# Shaping an antibody against an S24 family peptidase

An aspartate on a loop of the target, an S24 family peptidase from Paraburkholderia, meets both the heavy chain (HC) and light chain (LC) of the starting antibody Fv. All structures and binding outcomes here come from calculation, not experiment.

Target, possibly one domain of the protein: MTERYLSFPMPNNDMRPRIKAGEAVIYDTQGGAEPGDDVVIELVDGGFIVRELIARTDDGFRLKSYAPSAVGALPTARVAAVYPVVARARPAFMKEIEANQGVQS

Starting design: VH: EVQLVESGGGLVQPGGSLRLSCAASGFTISTAGIHWVRQAPGKGLEWVASILVRPGKTYYADSVKGRFTISADTSKNTAYLQMNSLRAEDTAVYYCARALPNYSKEGVGMAYWGQGTLVTVSS VL: DIQMTQSPSSLSASVGDRVTITCRASQSIDDALAWYQQKPGKAPKLLIYSADELDSGVPSRFSGSRSGTDFTLTISSLQPEDFATYYCQQNYEAPFTFGQGTKVEIK

Numbering is sequential along each chain. Binder residues carry HC or LC; all others are the target's. Each trial is compared with the parent sequence, the best design up to that point.

## CDR-H3 and its neighbours

Trial 1. HC Ser104 in CDR-H3 grazes Pro11 and Asn12, while LC Asn91 in CDR-L3 rests against Asp45. What do HC Ser104Asp and LC Asn91Ser do?

Prediction: The variant is a better predicted binder, and both substitutions are kept. HC Asp104 packs against Pro11 and hydrogen-bonds to Asn12, and LC Ser91 adds a hydrogen bond to Asp45. Either improved polar pairing could explain the gain.

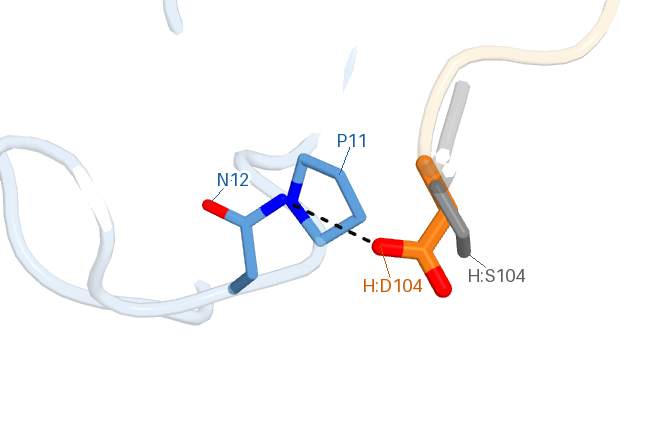
HC Ser104Asp beside Pro11 and Asn12, with the old side chain gray, the new one orange and target residues blue. Only one of the repeated predictions is pictured each time, with dashes for its possible hydrogen bonds; the text counts only contacts that most of the models share.

Trial 2. HC Pro101 lies against Phe48, and HC Asn102 pairs with it backbone to backbone. How does HC Pro101Ile with HC Asn102Ser fare?

Prediction: It scores above the parent sequence and replaces it. HC Ile101 finds no lasting contact, but HC Ser102 keeps the backbone bond, HC Ala99 reaches Gly46 and HC Val108 meets Gly47. Removing proline's rigid ring may let the loop settle more closely.

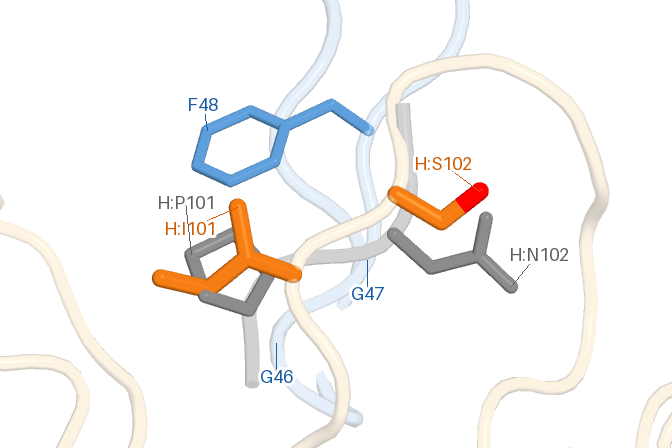
HC Pro101Ile and HC Asn102Ser near Gly46, Gly47 and Phe48.

Trial 3. HC Arg54 in CDR-H2 touches Leu6 and Thr29 and hydrogen-bonds to the Glu3 backbone; HC Ser102 bonds to Phe48. What follows from HC Arg54Leu and HC Ser102Tyr?

Prediction: This is a far poorer predicted binder, and the parent sequence stays. It cannot be placed reliably on the target, so contacts offer no explanation. Leucine lacks arginine's hydrogen-bond donors and tyrosine could crowd the loop, but both reasons are conjecture.

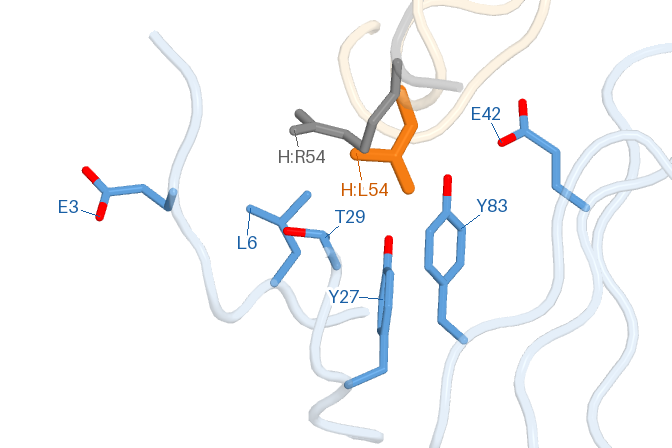
HC Arg54Leu with Glu3, Leu6 and Thr29.

Trial 4. HC His35 in CDR-H1 brushes Asp45, and HC Tyr103 sits against Phe8, Pro11 and Phe48. Where do HC His35Arg and HC Tyr103Leu lead?

Prediction: The pair scores far below the parent sequence and is dropped. HC Leu103 keeps those neighbours and HC Arg35 bonds to the Asp45 backbone. However, HC Asp104 takes over the Phe48 backbone bond from HC Ser102, suggesting an unfavorable loop shift.

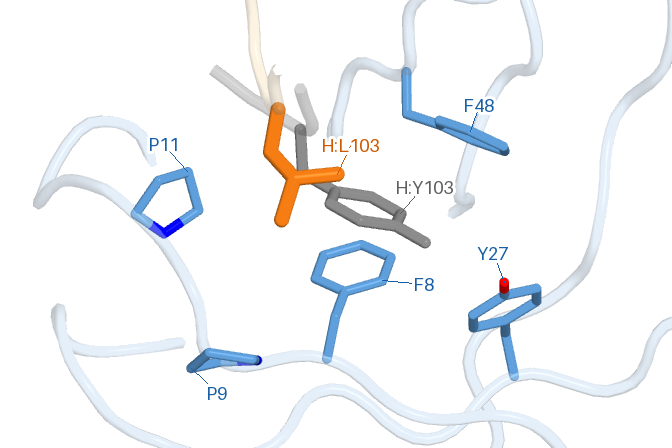
HC Tyr103Leu among Phe8, Pro11, Tyr27 and Phe48.

Trial 5. HC Tyr103 occupies that same hydrophobic patch, and HC Gly107 just reaches Asp45. What about HC Tyr103Ile with HC Gly107Glu?

Prediction: The result is a much poorer predicted binder with no trustworthy binding geometry, and it is discarded. Glutamate might be repelled by Asp45, and isoleucine might fill the patch less well than an aromatic ring.

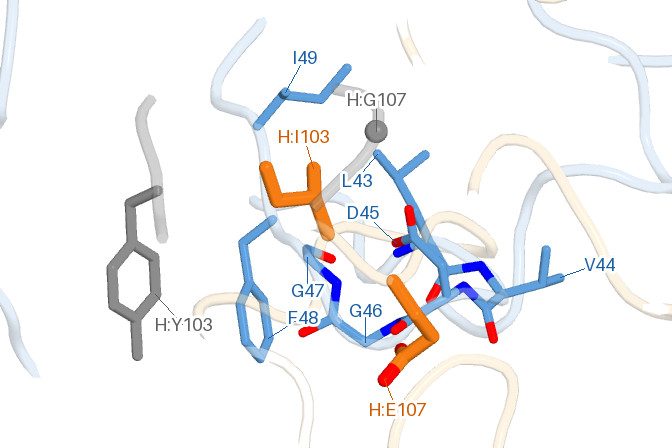
HC Tyr103Ile and HC Gly107Glu, laid onto the earlier design's pose, beside target residues Leu43 to Ile49.

## Around Arg78 and Ala80

Trial 6. HC Val108 bonds to Asp45 through its backbone and packs against Asp45 and Gly47. LC Ala32 in CDR-L1 skims Arg78. How do HC Val108Ser and LC Ala32Pro compare?

Prediction: They score below the parent sequence and are not kept. HC Ser108 retains the bond but loses Gly47, while LC Pro32 makes only glancing contacts. Reduced nonpolar packing is a plausible cause.

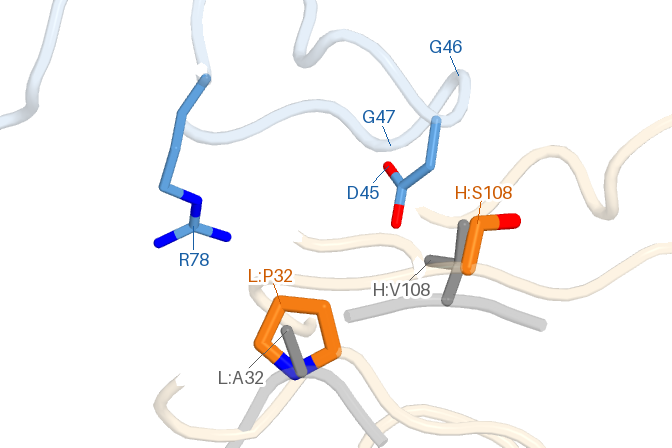
HC Val108Ser and LC Ala32Pro around Asp45, Gly47 and Arg78.

Trial 7. HC Thr31 in CDR-H1 has no consistent partner, and HC Pro55 in CDR-H2 contacts Glu42 and Ala81. What comes of HC Thr31Ser and HC Pro55Ala?

Prediction: This better predicted binder becomes the parent sequence. HC Ala55 rests on Ala80, and HC Ser31 grazes Phe48. HC Arg54 loses its Glu3 bond, but HC His35 bonds to the Asp45 backbone and HC Tyr103 to Tyr27. The smaller residues may let the whole interface reseat.

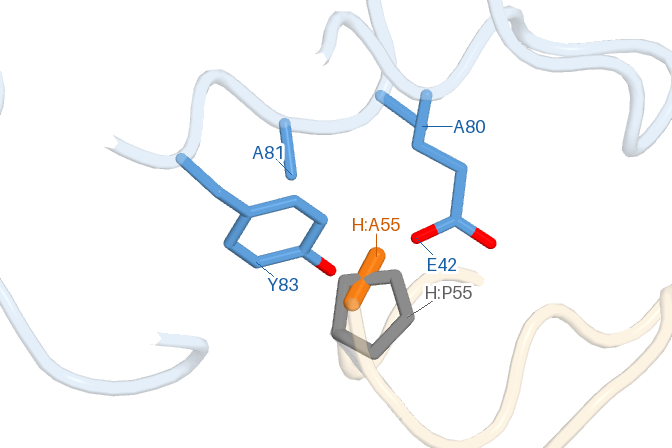
HC Pro55Ala near Glu42, Ala80 and Ala81.

Trial 8. HC Ser31 lightly touches Phe48, as LC Glu93 in CDR-L3 does Val44 and Ala77. What happens with HC Ser31Met and LC Glu93Tyr?

Prediction: The variant scores about level with the parent sequence, which is retained. HC Met31 still only grazes Phe48, while LC Tyr93 packs against Ala77 and Arg78. Extra contact here seems to add little.

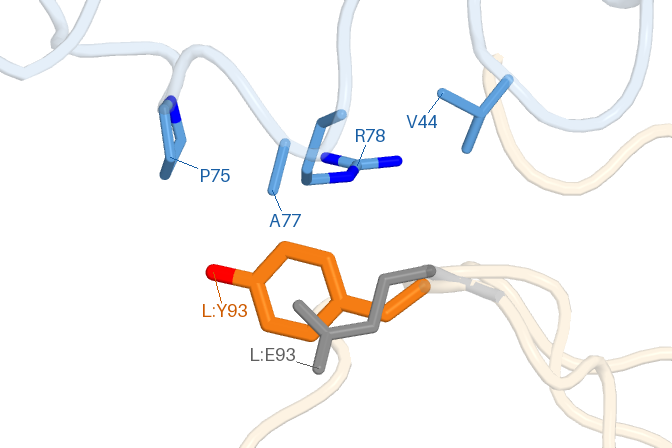
LC Glu93Tyr beside Val44, Ala77 and Arg78.

## The aromatic patch and its surroundings

Trial 9. HC Tyr103 now packs against Phe8, Pro11, Tyr27, Val40 and Phe48 and hydrogen-bonds to Tyr27. LC Ser91 bonds to Asp45. What is the effect of HC Tyr103Phe and LC Ser91Tyr?

Prediction: The design scores far below the parent sequence and is set aside. HC Phe103 keeps only Phe8 and Phe48, and LC Tyr91 touches Asp45 without bonding. Losing tyrosine's hydroxyl or crowding Asp45 could each be costly.

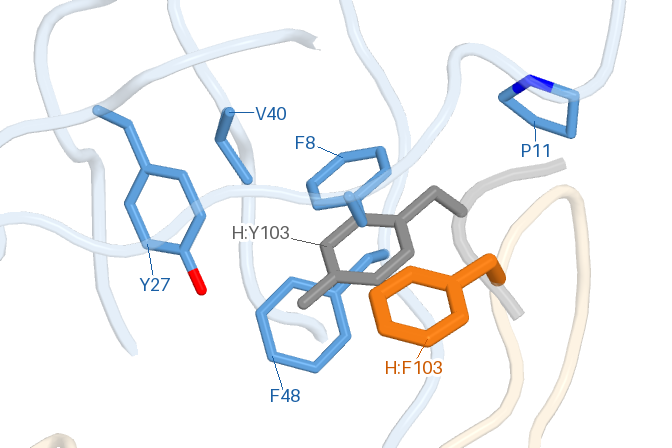
HC Tyr103Phe among Phe8, Pro11, Tyr27, Val40 and Phe48.

Trial 10. HC Asp104 touches Pro11 and bonds to Asn12 but lies near the like-charged Asp14; LC Ser91 bonds to Asp45. How do HC Asp104Ile and LC Ser91His perform?

Prediction: Predicted binding is essentially unchanged, and the parent sequence stays. HC Ile104 keeps Pro11, shedding both the bond and the repulsion, which may cancel. LC His91 preserves the Asp45 bond. The HC Tyr103 bond to Tyr27 also disappears, so it alone seems not to be decisive.

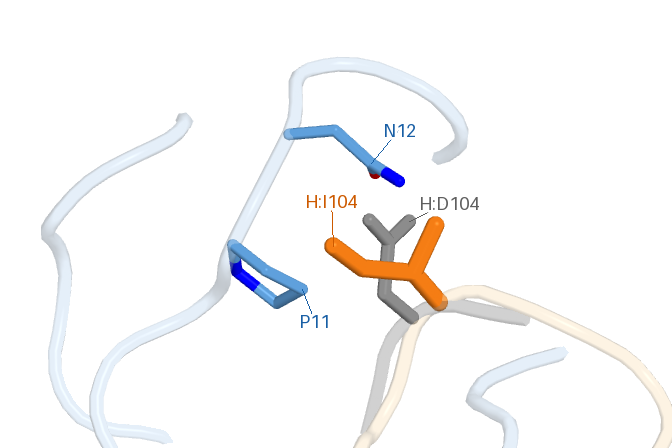
HC Asp104Ile next to Pro11 and Asn12.

Trial 11. HC Tyr103 fills the aromatic patch, and the HC Gly107 backbone now bonds to Asp45. What results from HC Tyr103Glu and HC Gly107Tyr?

Prediction: This is a far poorer predicted binder and goes no further. HC Glu103 touches only Phe8 and Phe48, while HC Tyr107 leans on Arg78 without the Asp45 bond. Charge probably suits the hydrophobic patch badly, and bulk may distort the loop.

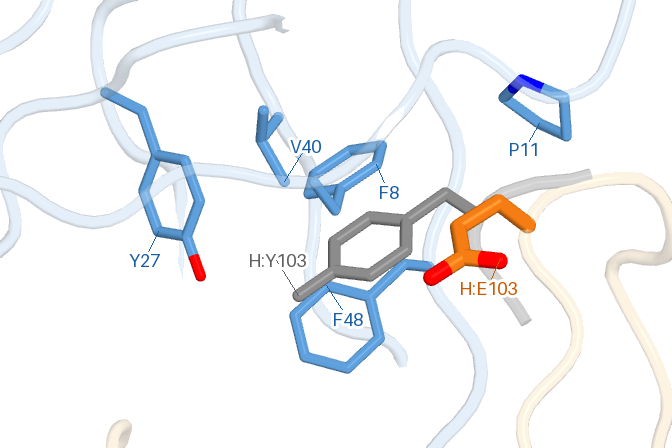
HC Tyr103Glu with Phe8, Pro11, Tyr27, Val40 and Phe48.

Trial 12. HC Tyr103 spans the patch from Phe8 to Tyr27 and Val40, and LC Glu93 brushes Val44 and Ala77. How does HC Tyr103Ile fare alongside LC Glu93Met?

Prediction: It scores below the parent sequence and is not kept. HC Ile103 misses Tyr27 and Val40, and the Phe48 backbone bond again passes to HC Asp104. LC Met93 makes only faint contacts, so losing the tyrosine is the likelier cause.

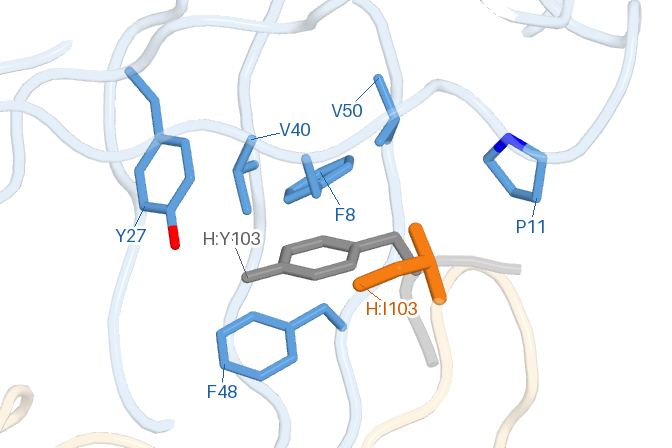
HC Tyr103Ile among Phe8, Pro11, Tyr27, Val40 and Phe48.

## The Asp45 loop and its flanks

Trial 13. HC Gly107 bonds to Asp45, and LC Glu93 skims Val44 and Ala77. What do HC Gly107Ser and LC Glu93Gln change?

Prediction: They score much like the parent sequence, which remains in place. HC Ser107 loses the bond and LC Gln93 packs against Ala77. HC Glu106 gains a salt bridge to Arg51 and a backbone bond to Arg78, perhaps compensating.

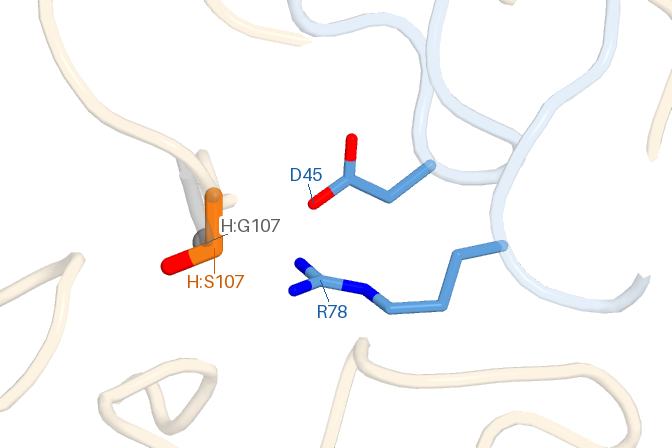
HC Gly107Ser near Asp45 and Arg78.

Trial 14. HC Val108 packs against Gly47 and bonds to Asp45 through its backbone. LC Tyr92 in CDR-L3 makes both kinds of contact with Arg78. Where do HC Val108Arg and LC Tyr92Ile leave the design?

Prediction: It is a much poorer predicted binder, and both substitutions are dropped. Packing survives at each position, but both backbone bonds vanish. The new side chains may displace the loops, and arginine forms no salt bridge with Asp45 in return.

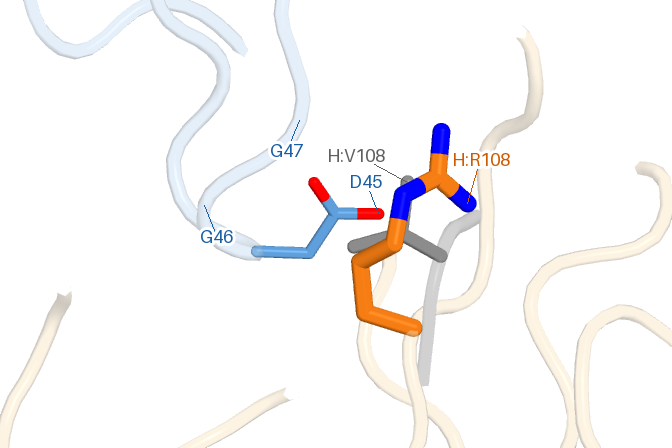
HC Val108Arg beside Asp45, Gly46 and Gly47.

Trial 15. HC Ala55 rests on Ala80, while HC Val108 contacts Gly47 and bonds to Asp45. What follows from HC Ala55Pro and HC Val108Ser?

Prediction: The variant scores below the parent sequence and is discarded. HC Pro55 returns to Glu42, and HC Ser108 again keeps its bond but loses Gly47. Both changes agree with earlier trends, so either could contribute.

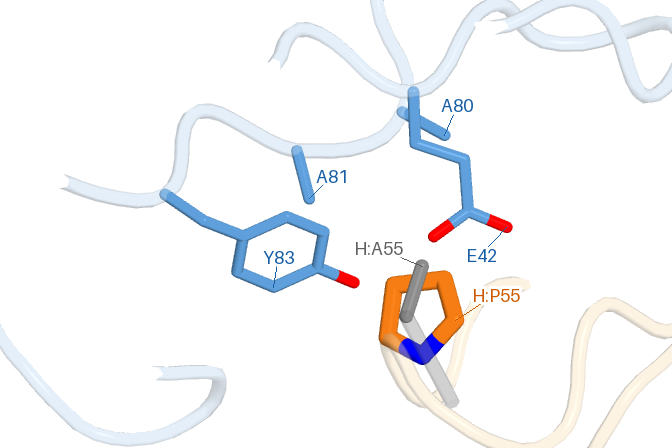
HC Ala55Pro near Glu42, Ala80 and Ala81.

## What the target wants

The best design comes from trial 7 and is a far better predicted binder than the start. It carries HC Thr31Ser, HC Pro55Ala, HC Pro101Ile, HC Asn102Ser, HC Ser104Asp and LC Asn91Ser.

Final design: VH: EVQLVESGGGLVQPGGSLRLSCAASGFTISSAGIHWVRQAPGKGLEWVASILVRAGKTYYADSVKGRFTISADTSKNTAYLQMNSLRAEDTAVYYCARALISYDKEGVGMAYWGQGTLVTVSS VL: DIQMTQSPSSLSASVGDRVTITCRASQSIDDALAWYQQKPGKAPKLLIYSADELDSGVPSRFSGSRSGTDFTLTISSLQPEDFATYYCQQSYEAPFTFGQGTKVEIK

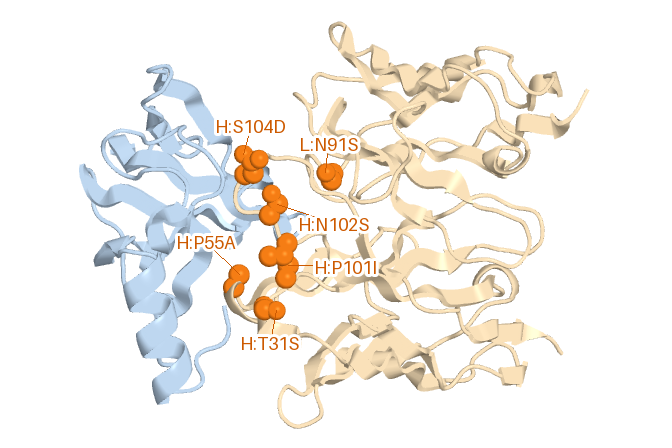
The final complex, target pale blue and binder pale orange, with side chains that differ from the start as orange spheres.

Every substitution was tested in a pair, so individual preferences are inferred. The predictions favor tyrosine at HC 103, filling the patch of Phe8, Pro11, Tyr27, Val40 and Phe48; every variant replacing it scores lower. Around Asp45 they favor a hydrogen-bonding serine or histidine at LC 91, a small glycine or serine at HC 107, and compact, nonpolar valine at HC 108, with HC His35 retained.

The modelled interface also pairs HC Ser102 with the Phe48 backbone and holds Arg78 through LC Tyr92 and salt bridges from HC Glu106 and LC Asp30. HC Arg54 stays against Leu6 and Thr29, while HC 31, HC 104 and LC 93 appear more tolerant. The predictions favor avoiding proline at HC 55 and HC 101, charge in the aromatic patch, and large side chains at HC 107 and HC 108.